# Fitting a nanobody to ribonuclease VapC

How does a binder grip a patch where charged and oily side chains sit close together? On ribonuclease VapC from Chromatiaceae, the site mixes arginines and aromatic rings on helices with a short loop. A partner must cover the rings without burying charged or polar groups unpaired.

Target sequence: MTLYLVDTSVWIGFFRASPTAAVERLKALLAIGIEIGTCTAVLQEILQGTTDQRRFNQYRSYFETQPIHLPRDPIRSTIAAAQMYFDCRRQGITVRSSNDCLIAQMALEHGLILLHDDEDFRRIGRVVPELREVSR

Starting nanobody: QVQLVESGGGLVQPGGRLRLSCAASGFPGEPAEMQWYRQSPGTERELVAAINFIAKVIDYGDSVKGRFTISRDNAKTTVYLEMNSLKPEDTATYYCSADGDGKQYWGRGTQVTVSS

A model of the two together, with the target as the first chain:
Amino acid sequence: MTLYLVDTSVWIGFFRASPTAAVERLKALLAIGIEIGTCTAVLQEILQGTTDQRRFNQYRSYFETQPIHLPRDPIRSTIAAAQMYFDCRRQGITVRSSNDCLIAQMALEHGLILLHDDEDFRRIGRVVPELREVSR
Amino acid sequence: QVQLVESGGGLVQPGGRLRLSCAASGFPGEPAEMQWYRQSPGTERELVAAINFIAKVIDYGDSVKGRFTISRDNAKTTVYLEMNSLKPEDTATYYCSADGDGKQYWGRGTQVTVSS
């Protein structure tokens, strides 16, 4: 059973061996066998961010062994993510990527803790208190 | 500071074998990936082999698949390149490299010459 959904910001640091608190948390979770996963939006961002085919293939192969969450109902999930973005904007909170709201929605609808290294998720959490987000 | 030290190069006859070593030091932890590249005069540097410690994937260049094997020492940050069935085309300077925290580091290289 997956307990954490890990955001792009943490995966990138993980693959780079960056010594951040979020990356250390991910390494600790993996070491004790806590199930962690991601979602299709995160997968796309990771793969799009690579600069050569070897790295693309390497990361793709890694994620073939990880849980990847899908929207339970793609239309409903899209609308919910859009509502989340709209609510943030109405409260004066700028979310710099529309994917962040979709990623947060995946954590919400699957009952997962979102592990991130991106202030936008903390900001979303102020608007959506049901979002369980951690950055360490 | 990060240092990569290659060893094991030399002169060998066609069909022979060599083992290259690369010792890494000065990383605050384990690097993300270590690689072997090679370059002959007049050519571009090409990937020979890579071992990714995070994704746990090994990659080889097409021309060395089945003949070369990359491996690591679990106790130290050292990687090896076992080179079998060597051909004159394998003659090159072999460079060790490593990735960590978004940076790539290079060794000075070791010469491998395959000649009768």

Every structure and outcome here comes from computation, not experiment. Numbering runs sequentially along each chain rather than following an antibody scheme.

At the start, the binder's Glu33, Asp59 and Asp99 form salt bridges with the target's Arg54 and Arg55, while binder Ile54 rests on target Phe14 and Phe15. Each round edits the baseline, the best design so far. Edited positions always belong to the binder.

## CDR2 and CDR3 along the helices

Q: Does the variant with alanine 55 to tyrosine, aspartate 99 to phenylalanine and glycine 102 to histidine bind less well than the baseline?

A: Yes, it is predicted to bind far less well. In the baseline, Ala55 in CDR2 sits against target Tyr62, while in CDR3 Asp99 pairs with target Arg55 and Gly102 grazes target Arg16. The variant has no reliable pose. Losing a salt bridge while adding three bulky rings may be responsible, but the effects cannot be separated.

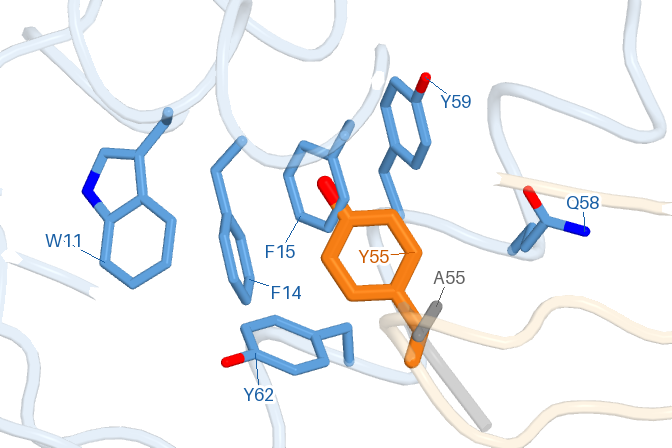
Alanine 55 to tyrosine, laid onto the earlier design's pose near target Phe15, Gln58 and Tyr62, with the old side chain gray, the new one orange and target residues blue. Each close-up shows one of several predicted models, with close polar atoms joined by dashes; the text goes by what most predictions agree on, which may be fewer bonds.

## CDR1 and CDR3 around the target loop

Q: Is proline 31 to isoleucine bad news for binding?

A: No, good news: predicted binding rises. Pro31 in CDR1 only brushes target Ala17, and Ile31 makes no lasting contact. Its neighbour Glu30, however, gains a salt bridge with target Lys27. Removing proline's rigid ring may let the loop bring that acid into place. The edit joins the baseline.

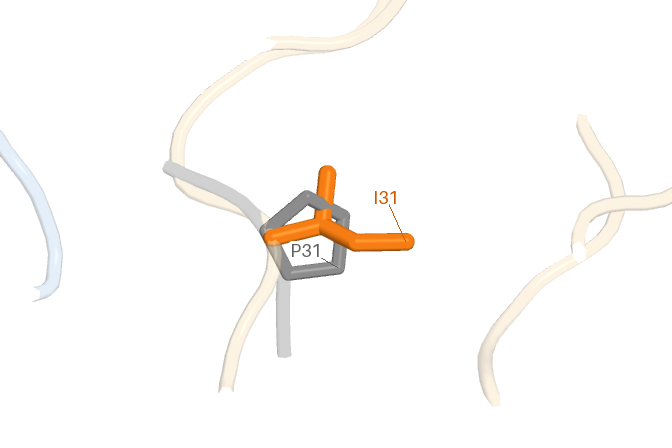
Proline 31 to isoleucine, with no target residue close enough to draw.

Q: How would you characterise the impact of alanine 32 to isoleucine on the bound state?

A: The modelled bound state is destabilised. Both side chains lie against target Arg16. Binder Glu30 gains contact with target Ala17, and binder Ala55 with target Phe15, but binder Asp101 loses its backbone-to-backbone hydrogen bond with Arg16. The larger group may nudge the loops out of alignment. Ala32 stays.

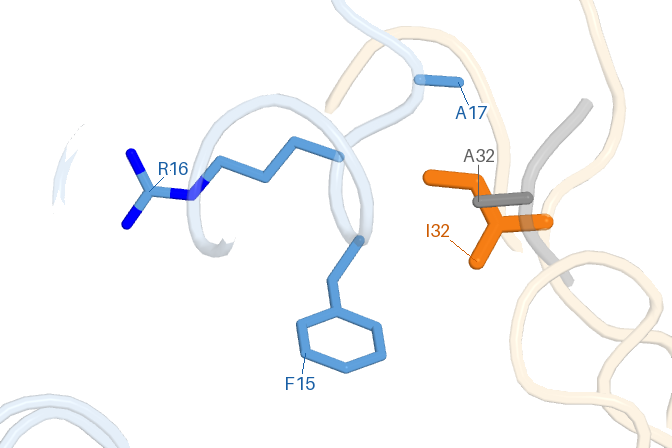
Alanine 32 to isoleucine beside target Phe15, Arg16 and Ala17.

Q: In what direction, if any, would alanine 32 to glycine move binding?

A: Sharply downward, by prediction. The methyl group that touches target Arg16 is gone, and no dependable pose emerges. Glycine also loosens the backbone, so alanine may supply both a snug contact and loop stability.

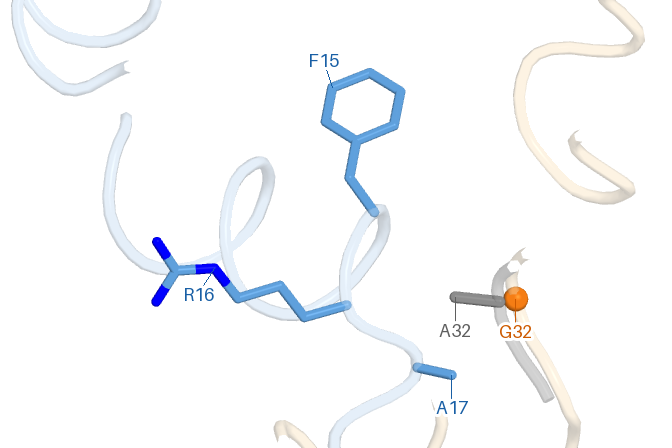
Alanine 32 to glycine beside target Phe15, Arg16 and Ala17.

Q: Does the variant with aspartate 99 to isoleucine, glycine 100 to glutamate and aspartate 101 to glutamate bind less well?

A: Yes, computed binding is far weaker. In the baseline, Asp99 pairs with target Arg55 and Gly100 skims target Arg16. Asp101 hydrogen-bonds to the target's Arg16 backbone and Ser18, and touches its Pro19. The variant's placement is too uncertain to read contacts from. Isoleucine cannot form a salt bridge, though any of these edits could contribute.

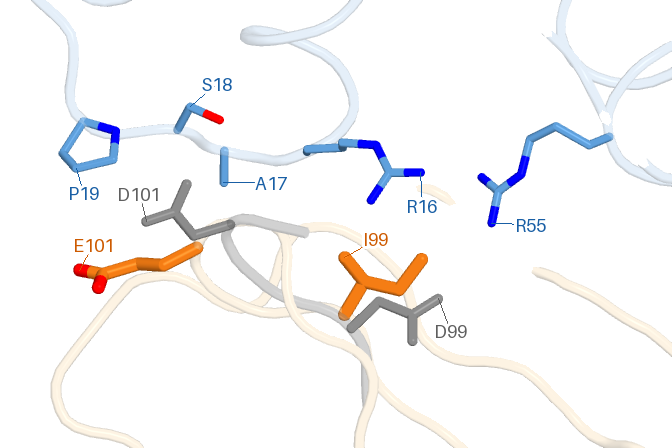
Aspartate 101 to glutamate and aspartate 99 to isoleucine, with target Arg16, Ser18, Pro19 and Arg55.

Q: Is glutamate 30 to arginine bad news for binding?

A: Yes, predicted binding suffers badly. Glu30 pairs with target Lys27, whereas the arginine variant finds no convincing pose. Reversing the charge probably turns attraction into repulsion. Glu30 stays.

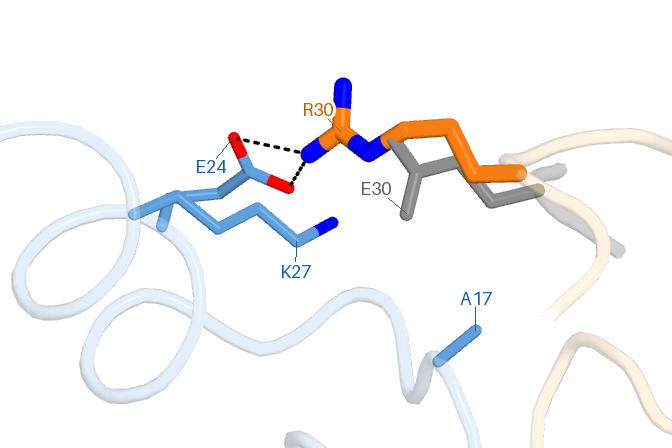
Glutamate 30 to arginine near target Ala17, Glu24 and Lys27.

## The aromatic patch and its neighbours

Q: What impact do alanine 55 to isoleucine, aspartate 99 to glutamate and glycine 102 to serine have on the bound state?

A: The modelled bound state is stabilised. Where Ala55 reaches only target Tyr62, Ile55 also meets target Phe15 and Gln58. Glu99 keeps the salt bridge to target Arg55, and Ser102, like glycine, just skims target Arg16. Binder Asn52 loses its packing on Gln58. Fuller coverage of the rings is a plausible cause, but no edit is tested alone. All three join the baseline.

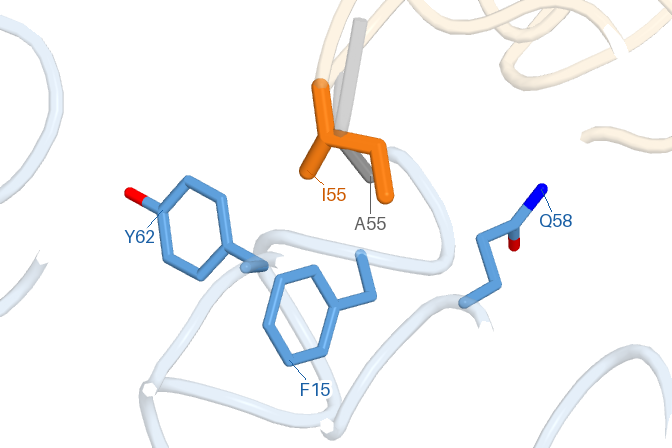
Alanine 55 to isoleucine among target Phe15, Gln58 and Tyr62.

Q: Which way, if any, would asparagine 52 to tyrosine, isoleucine 54 to threonine and glycine 100 to threonine move binding?

A: Steeply downward, in the prediction. Asn52 lightly touches target Arg55 and Gln58. Tyr52 presses on Gln58, which loses its hydrogen bond to binder Glu33 and its contact with binder Ile55. Thr54 trades packing on target Phe14 and Phe15 for a hydrogen bond to the Phe15 backbone. Thr100 grazes target Ala17 as well as Arg16. Crowding at Gln58 and poorer ring coverage may both matter.

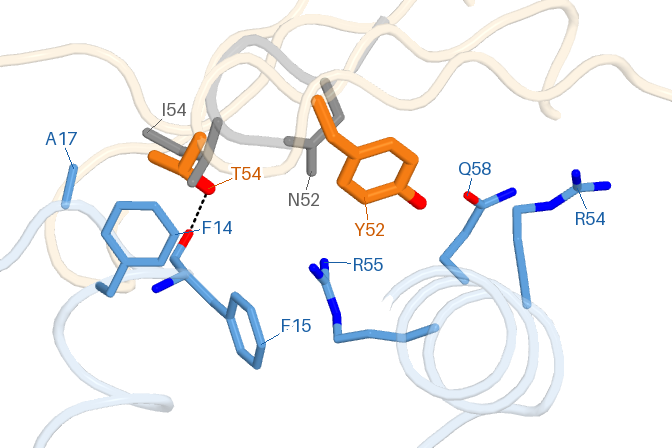
Isoleucine 54 to threonine and asparagine 52 to tyrosine, with target Phe14, Phe15, Arg55 and Gln58.

Q: Does the isoleucine 54 to phenylalanine variant bind less well?

A: Yes, it is expected to bind far less well. Ile54 covers target Phe14 and Phe15, while Phe54 meets Phe14 and Ala17. Binder Asp59 loses a hydrogen bond to target Gln58, binder Asp101 loses its Ser18 hydrogen bond and Pro19 contact, and binder Glu30 approaches the like-charged target Glu24. The ring seems to shift the whole binder. Ile54 stays.

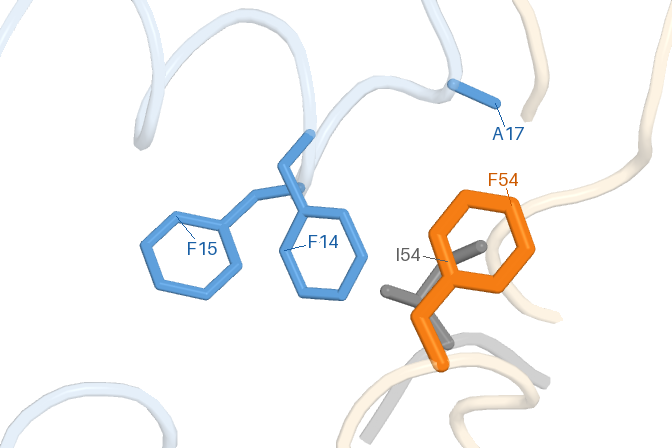
Isoleucine 54 to phenylalanine near target Phe14, Phe15 and Ala17.

## The loop edge and CDR3

Q: Is aspartate 101 to glutamine bad news for binding?

A: No, it is neutral news: predicted binding is about the same. Gln101 gives up the hydrogen bond to target Ser18 but keeps the backbone bond to target Arg16 and the contact with Pro19. This suggests that the charge and the Ser18 bond are dispensable. The baseline keeps Asp101.

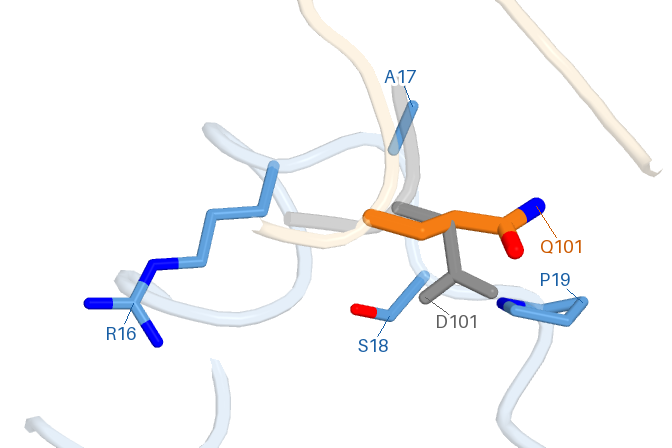
Aspartate 101 to glutamine along target Arg16, Ala17, Ser18 and Pro19.

Q: How does alanine 32 to methionine affect the bound state?

A: It destabilises the modelled complex. Met32 rests on target Phe15 instead of Arg16. Binder Asn52 and Ile54 gain contacts with target Gln58 and Ala17 respectively, but binder Asp101 leaves target Pro19. As with isoleucine, extra bulk appears to disturb the neighbouring CDR3. Ala32 stays.

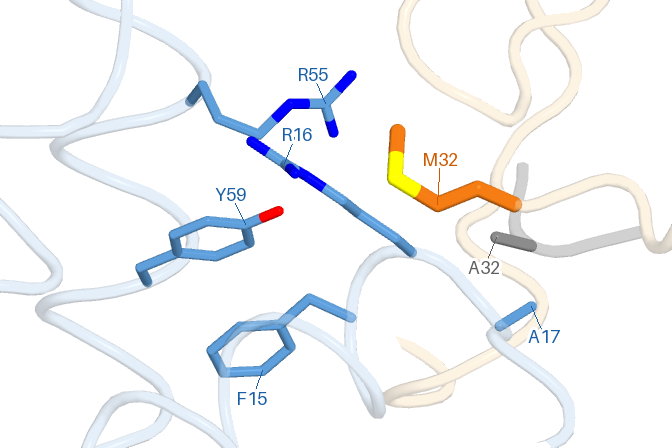
Alanine 32 to methionine near target Phe15, Arg16 and Ala17.

Q: In what direction, if any, would lysine 103 to glycine move binding?

A: Upward, by prediction. Neither residue holds a lasting contact with the target, and the only gain is binder Ile54 reaching target Ala17. The contacts do little to explain this. Removing a positive charge facing a basic site, or freeing CDR3, might help. Gly103 joins the baseline.

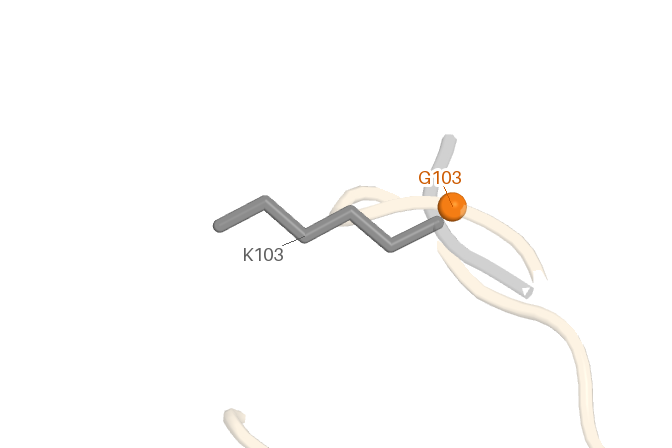
Lysine 103 to glycine, with no target residue close enough to draw.

## Around target Gln58

Q: Does the asparagine 52 to isoleucine variant bind less well?

A: Yes, modelled binding is far weaker. Ile52 packs against target Gln58, which asparagine only brushes. As in the Tyr52 variant, Gln58 loses its Glu33 hydrogen bond and its Ile55 contact. Binder Ile54 also moves from target Ala17 to Lys27. An oily group here apparently displaces better partners. Asn52 stays.

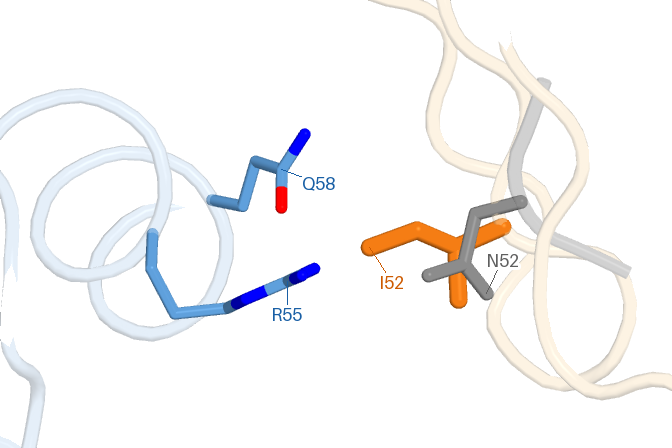
Asparagine 52 to isoleucine beside target Arg55 and Gln58.

Q: Are alanine 32 to threonine, isoleucine 55 to leucine and glycine 103 to tryptophan bad news for binding?

A: Yes, predicted binding suffers greatly. Thr32 adds target Ala17 to its Arg16 contact, Leu55 adds target Tyr59 to isoleucine's partners, and Trp103 makes no lasting contact. Binder Asp101 now leans on Arg16 but loses the backbone bond to it and its packing on Ser18, while binder Ile54 leaves Ala17. This resembles the Ile32 result, though blame cannot be assigned to one edit.

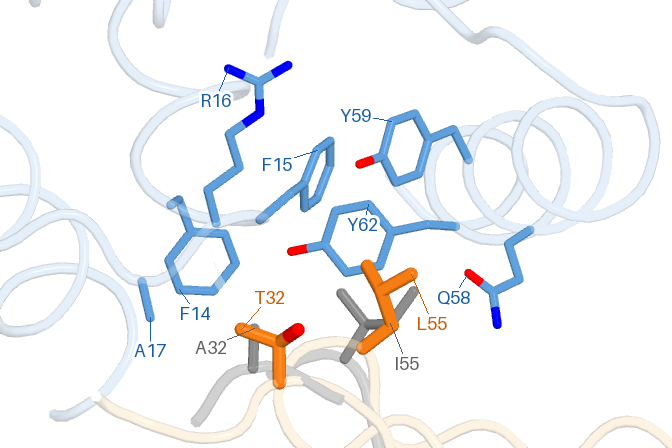
Isoleucine 55 to leucine and alanine 32 to threonine, with target Phe15, Arg16, Ala17, Gln58, Tyr59 and Tyr62.

Q: How would you characterise the impact of asparagine 52 to leucine on the bound state?

A: The computed bound state is strongly destabilised. Leu52 turns a light touch on target Gln58 into packing. Binder Ile55 loses Gln58 and gains target Phe14, and binder Ile54 loses target Ala17. The Glu33 hydrogen bond survives, so the shared problem with bulky residues here may be displacement of Ile55. Asn52 stays.

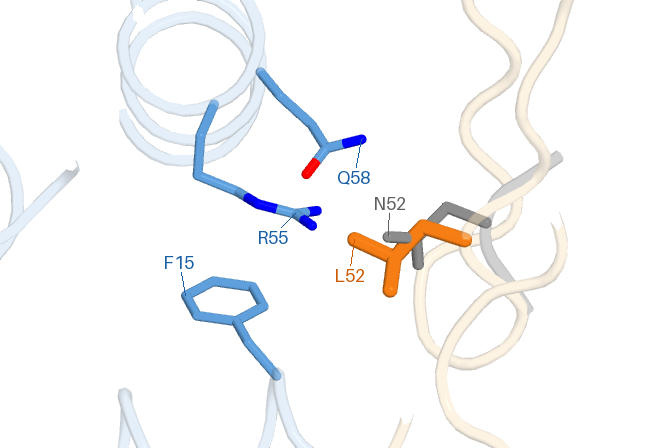
Asparagine 52 to leucine near target Phe15, Arg55 and Gln58.

## What this target wants

The best design comes from round 12 and carries Ile31, Ile55, Glu99, Ser102 and Gly103. It is predicted to bind far better than the start, with a confidently modelled interface.

Final nanobody: QVQLVESGGGLVQPGGRLRLSCAASGFPGEIAEMQWYRQSPGTERELVAAINFIIKVIDYGDSVKGRFTISRDNAKTTVYLEMNSLKPEDTATYYCSAEGDSGQYWGRGTQVTVSS

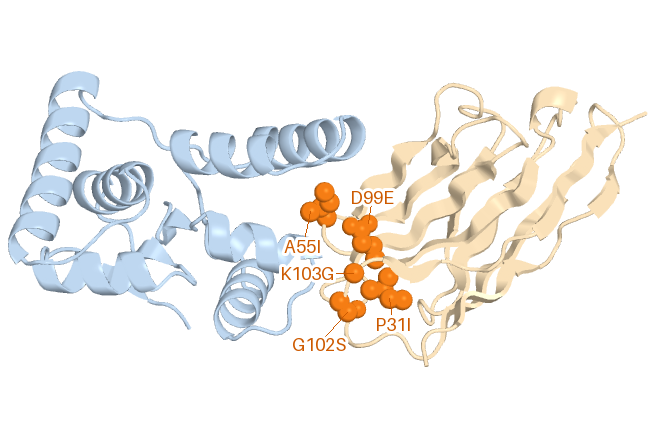
The final complex, with the target pale blue, the binder pale orange and side chains that differ from the start as orange spheres.

The predictions favor acids facing the target's positive charges: binder Glu30 with Lys27, Glu33 with Arg54 and Arg55, Asp59 with Arg54, and Glu99 with Arg55. Over the target's aromatic rings they favor branched aliphatic side chains, Ile54 on Phe14 and Phe15, and Ile55 on Phe15 and Tyr62. Binder Leu47 and Val57, never varied, add packing on target Arg54 and Gln58.

They also favor restraint: alanine at binder position 32, small polar asparagine at 52, and glycine over lysine at 103. At 101, aspartate and glutamine serve about equally, both keeping the backbone bond to target Arg16.

The models argue against a positive charge at 30, growing or shrinking 32, bulky hydrophobic groups at 52 and phenylalanine at 54. Removing the acid at 99 also looks risky, although it is tested only alongside other edits. Added contacts are a poor guide when they displace existing ones.